# Mutating an antibody Fv against a Coriobacteriaceae transcriptional regulator

The target was a transcriptional regulator from Coriobacteriaceae, possibly a single domain of it.

Target sequence: MPIVMRLDRVMADRKMSSLELAEKVGISPVNISRIKTGRLKGIRFSTLTAMCEALHCKPGDIIDYMSDDEYAEAFGAASGAEHDSGSSGRA

Starting heavy chain (HC) and light chain (LC), each numbered sequentially: VH: EVQLVESGGGLVQPGGSLKLSCAASGFTFKDAEVHWVRQASGKGLEWVGRIKNYDNDYATAYAASMRGRLTISRDDSKNTAFLQMNSLKSDDTAMYYCVIEVEDPVYQWGQGTLVTVSS VL: DIVMTQSPLSLSVTPGEPASISCRSSQSLLNQQGYNLLEWYLQKPGQSPQPLIYLASNRASGVPDRFSGSGSGTDFTLKIIRVEAEDAGTYYCMQDLPEPFTFGQGTRLEIK

Predicted starting complex, target first:
């Protein structure tokens, strides 16, 4: 999944706890955790709006994109390189 | 205090049907993704399926071994998820658990409900 | 489906001695946010599975610090520094990266 959530960085920068953010946004701390750890695959625009309002940030601060090449570069050796698709995709 | 209580198990003949319930309390159920996992006596654990929350359109998914025989549903106003099982076979005999991520990021398991399919 | 392979399938340990259980996945469990989506559970006789380790290396609430998890990608290890009688049961690893969620076949730990 190439979309990456950067919520943990924004929360740290704003010194915002998961409980505090959950209350401000109106979702459970479990959903905050799933977003932070990449286990929640979808987010409503209304939830994203509330997060931006609570954290005083832009959607681009929370949502990022990581190409397969960027993933391999960041995590290639640690991921165990299950597939060698050519010269540039090596783990 | 978080509680997950399965019910609706019992003895059923092959070809029969059962509807299992998972009653939840102590957390915000409507935001949770609900999974069902089973375990035949003395055997390992097998994921059966799940239903997502409202924000993910209540989307369902099922294990290939169970496809076409299951319907997972939920009623958020009653904090309850359901597993409808049809065309039951003897190898569906197992303990059935509901499994929900309640706290970051740990899955909570209910006590299970036993389904016995006996000819 | 991701195949989860545990070893050993059974071990018998003298109280106070260490135990180590391996779990290998057929594909990397490291997601694009840098988390390994690997869980460890203990199922004591007559009970439902209870969480031990989440995200490969974090202890669940109430789990003694004699339990530790390590590993990344495809190779993971659960260690118990000093086994106690209450640790008896069957240990499972589970991945929740893609569906279907899959489990190791289990490792039965007996206390001598």

All structures and binding outcomes here came from computed predictions of the interface, and none was measured.

## 1. LC Q27N

Q27N shortened an amide side chain in CDR-L1. The starting design could not be placed reliably on the target, so LC Gln27 had no assignable contacts. According to the prediction, the mutant bound about as well as the start. Asn27 made no lasting contact, which may explain why the change mattered little, and it was not kept.

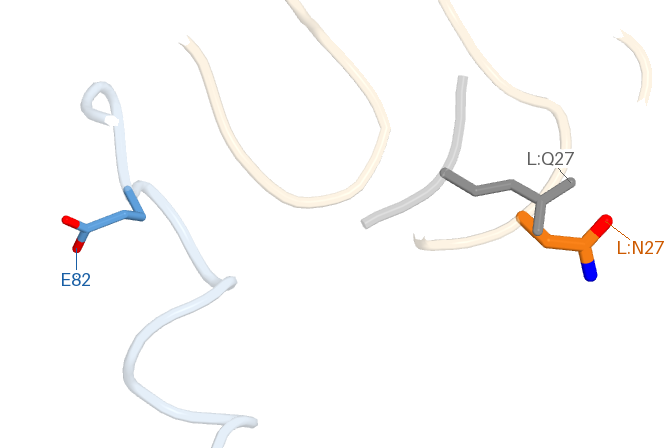
LC Q27N is shown with target Glu82, with the old side chain in gray, the new one in orange and the target in blue. Here and below, any dashes link polar atoms that lie close in one sampled model; the text follows the consensus of the predictions, so the two can differ.

## 2. HC D31S, HC D55K and LC Q33F

This mutant removed an acid from CDR-H1, reversed a charge in CDR-H2 and put an aromatic ring in CDR-L1, all at positions without known partners. The predicted consequence was a loss of binding relative to the start. The complex remained too uncertain to blame any one mutation, and all three were dropped.

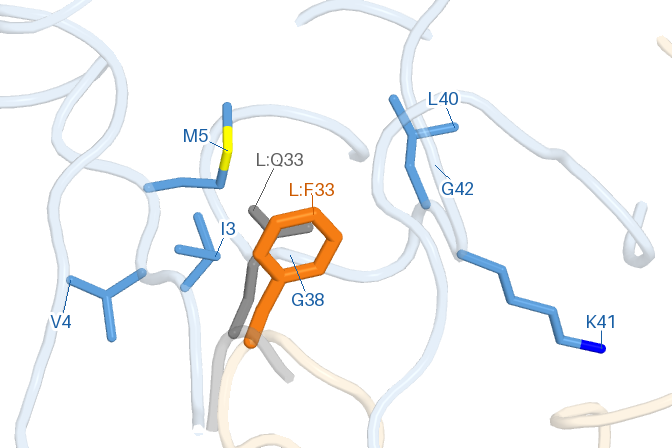
LC Q33F is shown with target Val4, Met5, Gly38 and Lys41, with the old binder overlaid on the new pose.

## 3. HC Y54R, LC S28P and LC L30R

Arginines replaced HC Tyr54 in CDR-H2 and LC Leu30 in CDR-L1, while a backbone-restricting proline replaced nearby LC Ser28. None of the old residues had established contacts. Predicted binding after these mutations was lower than at the start. No dependable pose emerged to explain why, and the set was discarded.

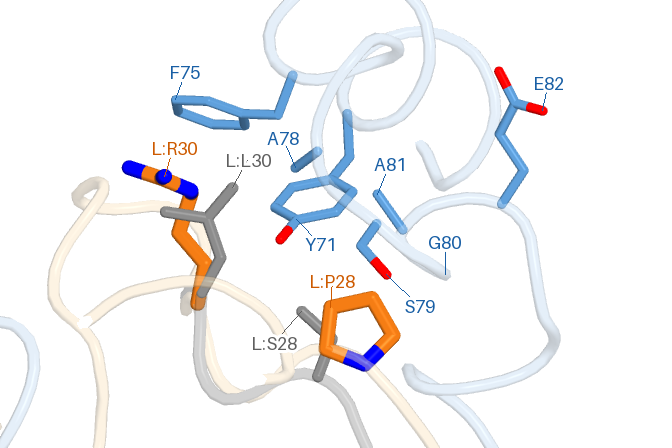
LC L30R and S28P are shown with target Tyr71, Phe75 and residues Ala78 to Glu82.

## 4. HC D55Y

D55Y exchanged a CDR-H2 carboxylate, still without a known partner, for a neutral aromatic ring. The model expected binding to fall below that of the start. Tyr55 could not be placed with confidence, and Asp55 stayed. Both this mutant and the one carrying D55K had lost the same acid, hinting that its charge was useful.

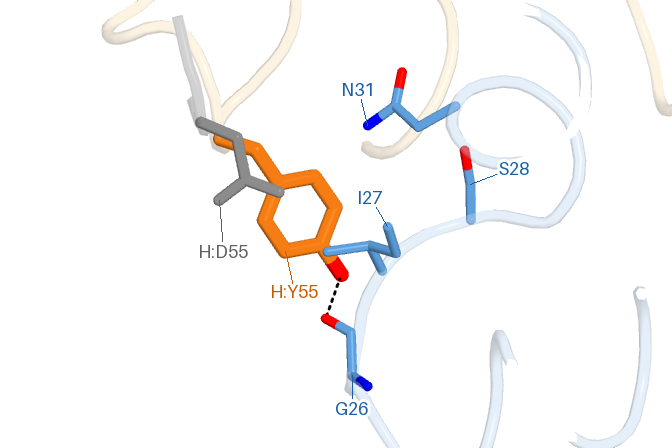
HC D55Y is shown with target Gly26, Ile27, Ser28 and Asn31, with the old binder overlaid on the new pose.

## 5. HC D31V, LC E39L and LC D96R

Acids in CDR-H1 and CDR-L1 became hydrophobic, and one in CDR-L3 became basic. Their original contacts were unknown. With these mutations present, predicted binding was weaker than at the start, and they were not kept. Losing so much negative charge may have hurt, but no reliable complex was available to confirm it.

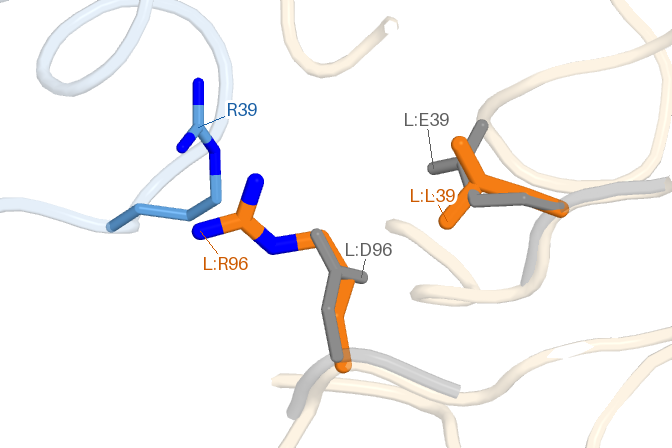
LC D96R and E39L are shown with target Arg39, with the old binder overlaid on the new pose.

## 6. LC G34N

G34N added a side chain at a CDR-L1 glycine with no defined contacts. It weakened predicted binding relative to the start and was dropped. Glycine allows backbone shapes that most residues disfavor, but the pose was too uncertain to show whether that mattered here.

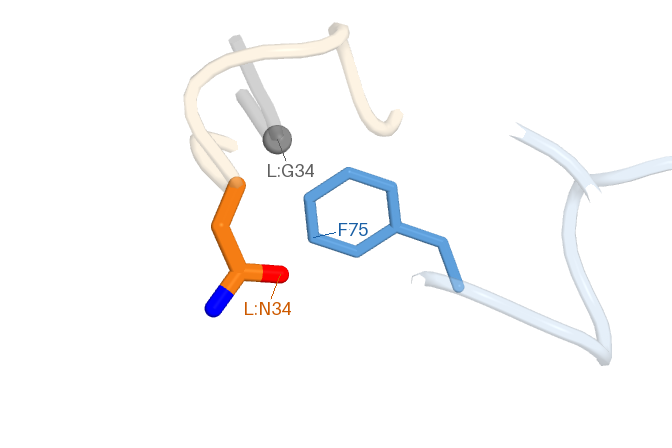
LC G34N is shown with target Phe75.

## 7. HC V102L

V102L slightly enlarged a hydrophobic CDR-H3 residue whose position against the target was unsettled. The mutant was predicted to bind much like the start. Leu102 brought no clear pose either, so the starting sequence remained the best design so far.

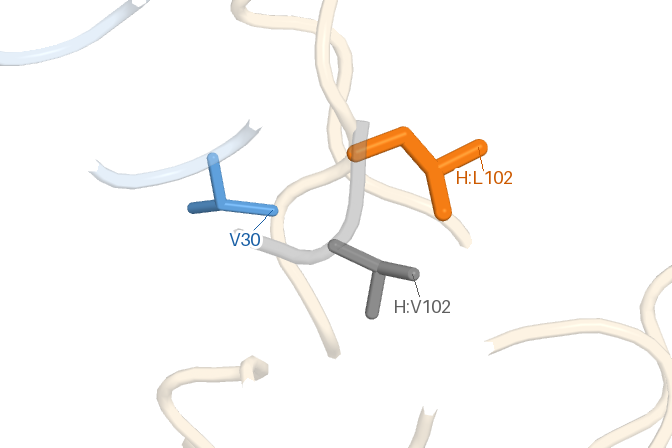
HC V102L is shown with target Val30.

## 8. LC Q32Y

Q32Y replaced a flexible CDR-L1 amide, with no assignable partners, by a ring bearing a hydroxyl. The predicted effect was a large gain in binding, and this mutant became the best design so far.

The complex now had a well-defined pose. LC Tyr32 lay against target Met1, Pro2, Met66 and Tyr71 and hydrogen-bonded to target Asp68. Tyrosine probably suited this spot because its ring could cover a nonpolar patch, formed by the N-terminus and residues much later in the chain, while its hydroxyl could pair with the neighboring acid.

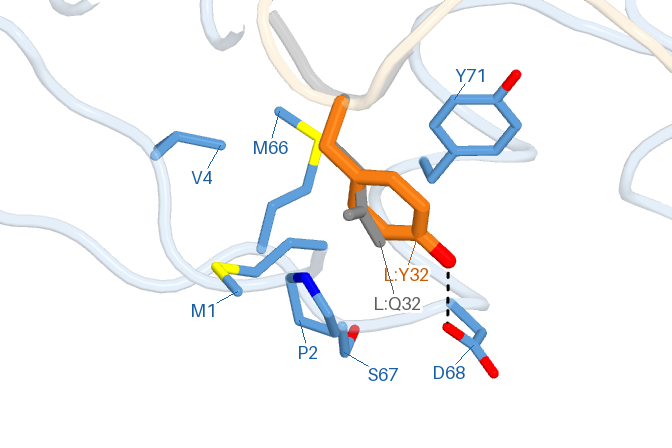
LC Q32Y is shown with target Met1, Pro2, Met66, Asp68 and Tyr71.

## 9. HC D55Y, LC N31G and LC Y32A

In the best design so far, HC Asp55 met target Arg44 through a salt bridge, packing and a backbone hydrogen bond. LC Asn31 hydrogen-bonded to the backbone of target Thr37, and LC Tyr32 covered the nonpolar patch. The mutant replaced the acid with tyrosine and cut back both LC side chains.

Predicted binding was greatly reduced, and the mutant was discarded. The pose became uncertain again. Losing the ring at LC 32 was a likely cause, although the lost charge and amide could also have contributed.

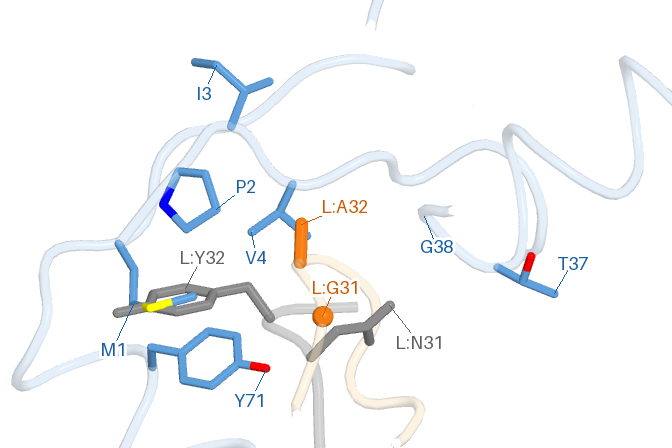
LC Y32A and N31G are shown with target Met1, Pro2, Thr37 and Tyr71.

## 10. HC E33Y

E33Y replaced a CDR-H1 glutamate that formed a salt bridge with Arg34 on a target helix. The model expected binding to hold near that of the best design so far. HC Tyr33 rested against the same arginine, so ring packing may have made up for the lost charge pair. Glu33 was retained.

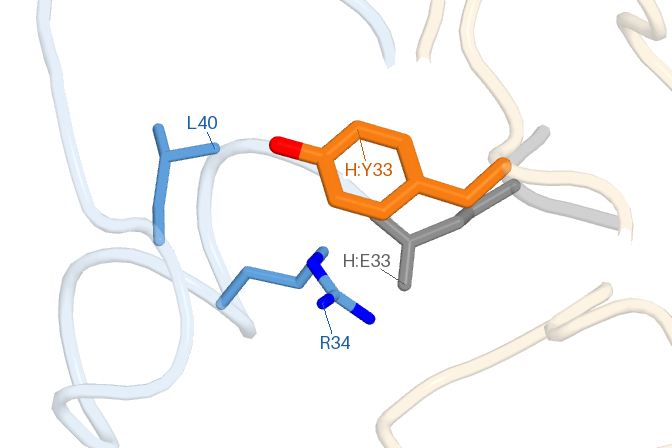
HC E33Y is shown with target Arg34 and Leu40.

## 11. HC E101R, HC V102D and LC Y32N

In CDR-H3, HC Glu101 formed salt bridges with target Arg34 and Arg39 and touched target Val30, which HC Val102 only grazed. The mutations reversed the first residue's charge, made the second acidic and swapped the LC Tyr32 ring on the nonpolar patch for a small amide.

With all three present, predicted binding was far weaker than for the best design so far, and none was kept. No reliable pose survived. Arg101 would probably repel the target's arginines, and Asn32 could hardly cover the patch, but these effects could not be separated.

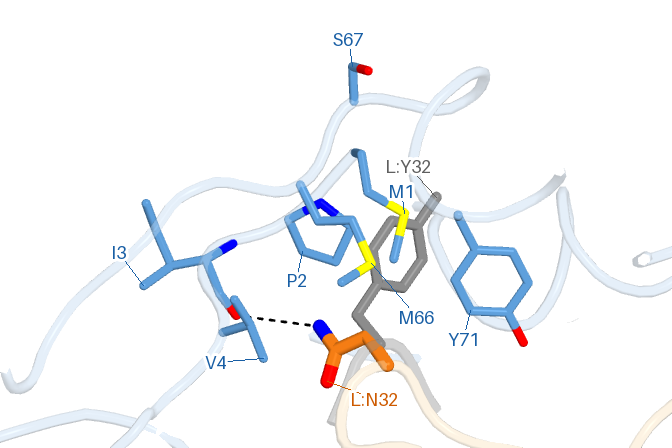
LC Y32N is shown with target Met1, Pro2, Met66 and Tyr71.

## 12. HC K52Y

K52Y replaced a CDR-H2 lysine that had no persistent target contact. It improved predicted binding and joined LC Q32Y in the best design so far.

HC Tyr52 packed against Lys41 in a target loop. An aromatic ring can lie along a lysine's hydrocarbon stem, and the mutation also removed a positive charge near a basic surface. Either effect may have helped.

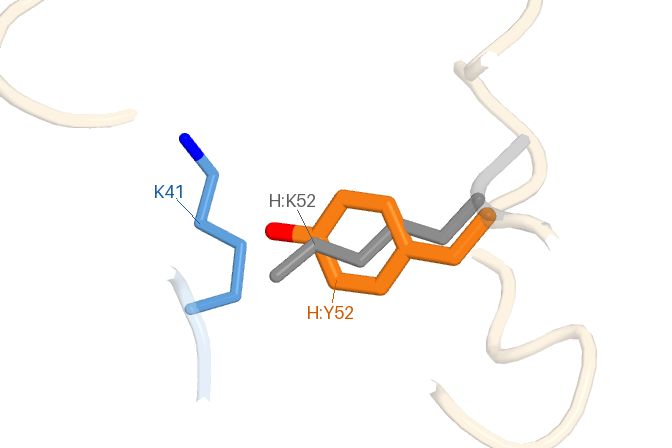
HC K52Y is shown with target Lys41.

## 13. HC D104S

D104S put a smaller, neutral side chain in CDR-H3, where HC Asp104 touched and hydrogen-bonded to target Ser33. According to the prediction, the mutant bound about as well as the best design so far.

Ser104 hydrogen-bonded to target Ser33 and Arg39 and touched Val30, while HC Pro105 lost its packing on Arg39. These changes may have balanced out, suggesting that a small polar residue sufficed here. Asp104 stayed.

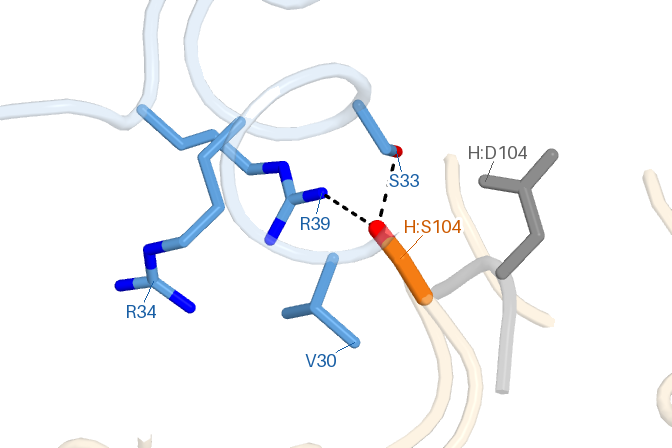
HC D104S is shown with target Val30, Ser33, Arg34 and Arg39.

## 14. HC E33Y, LC Y32D and LC Y35S

This mutant placed a ring at HC Glu33, the salt-bridge partner of target Arg34. It also removed two rings from CDR-L1: Tyr32 on the nonpolar patch and Tyr35 against target Thr37. The predicted result was a large loss relative to the best design so far, and the set was dropped.

LC Asp32 touched only Pro2, and LC Leu30 lost its hold on target Tyr71 and Phe75. LC Ser35 hydrogen-bonded to the Thr37 backbone, while HC Tyr33 packed against Arg34 and Lys41 and bonded to the latter's backbone. Other new contacts, including a salt bridge from LC Asp96 to target Arg39, evidently did not compensate. Since E33Y alone had been neutral in an earlier background, the LC mutations were the likelier cause, particularly the uncovering of the patch.

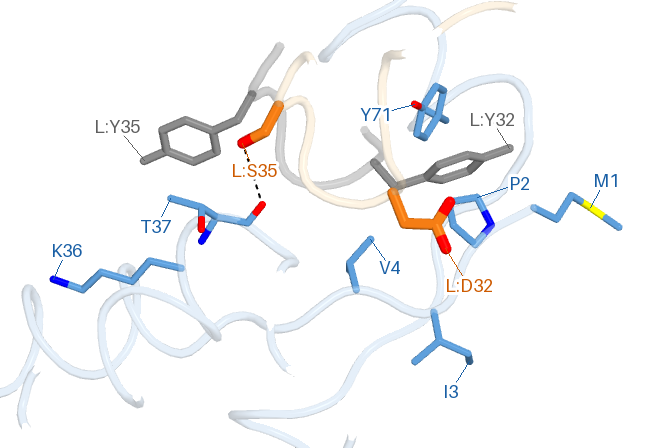
LC Y32D and Y35S are shown with target Met1, Pro2, Thr37 and Tyr71.

## 15. HC N53L, HC P105S and LC L30V

N53L made a CDR-H2 residue hydrophobic where it only brushed target Asn31 and Arg34. P105S replaced a CDR-H3 proline resting on target Arg39. L30V shortened a CDR-L1 residue that packed against target Phe75 and hydrogen-bonded through its backbone to Tyr71. Predicted binding rose above that of the best design so far, and all three were kept.

HC Leu53 and LC Val30 preserved their predecessors' contacts, while HC Ser105 hydrogen-bonded to Arg39. HC Asp104 gained packing on target Arg34 and Thr37 and a hydrogen bond to Thr37, whereas HC Glu33 let go of Arg34. A better-seated CDR-H3 was a plausible explanation, but no mutation was tested alone.

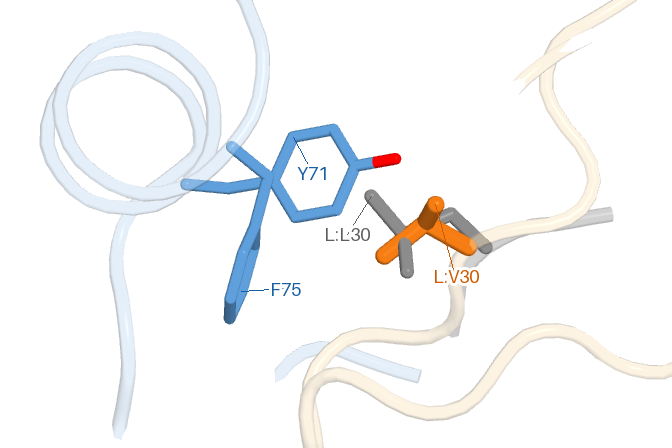
LC L30V is shown with target Tyr71 and Phe75.

## What the predictions favored

The best design overall carried LC Q32Y and L30V with HC K52Y, N53L and P105S. It had a confidently modelled interface and was predicted to bind far better than the start.

Final sequence: VH: EVQLVESGGGLVQPGGSLKLSCAASGFTFKDAEVHWVRQASGKGLEWVGRIYLYDNDYATAYAASMRGRLTISRDDSKNTAFLQMNSLKSDDTAMYYCVIEVEDSVYQWGQGTLVTVSS VL: DIVMTQSPLSLSVTPGEPASISCRSSQSLVNYQGYNLLEWYLQKPGQSPQPLIYLASNRASGVPDRFSGSGSGTDFTLKIIRVEAEDAGTYYCMQDLPEPFTFGQGTRLEIK

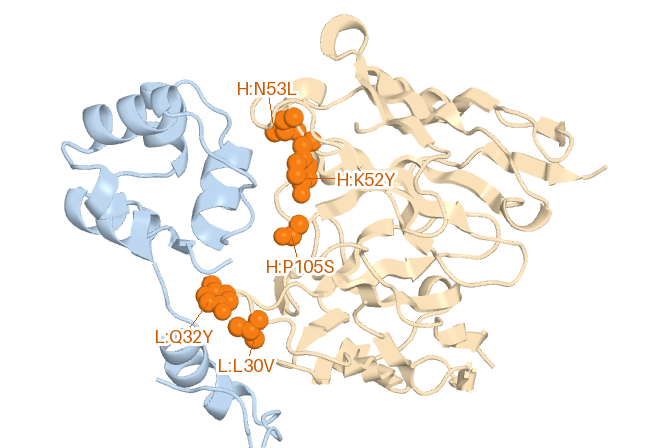
The final complex is shown with the target in pale blue, the binder in pale orange and the mutated side chains as orange spheres.

The predictions most clearly favored tyrosine at LC 32, covering target Met1, Pro2, Met66 and Tyr71 and bonding to Asp68. Around it, LC Val30 offered a nonpolar side chain to target Phase75's neighborhood on the Tyr71 helix, the amides of LC Asn31 and Gln33 bonded to the backbone of target Thr37 and Met5, and LC Tyr35 packed against Thr37.

The target's basic surface was matched mainly by acids. HC Glu101 paired with Arg34 and Arg39, HC Asp104 and LC Asp96 with Arg39, HC Glu33 with Lys41, and HC Asp55 and Asp57 with Arg44. Tyrosine at HC 52 was favored beside Lys41, and the hydroxyls of HC Ser105 and Tyr107 suited Arg39. Not every acid was essential, since tyrosine at HC 33 and serine at HC 104 were each tolerated.

The predictions argued against small residues at LC 32, and against removing the acid at HC 55 or adding positive charge opposite the target's arginines, though most of that evidence came from combined mutations. Asparagine in place of LC Gly34 was also disfavored.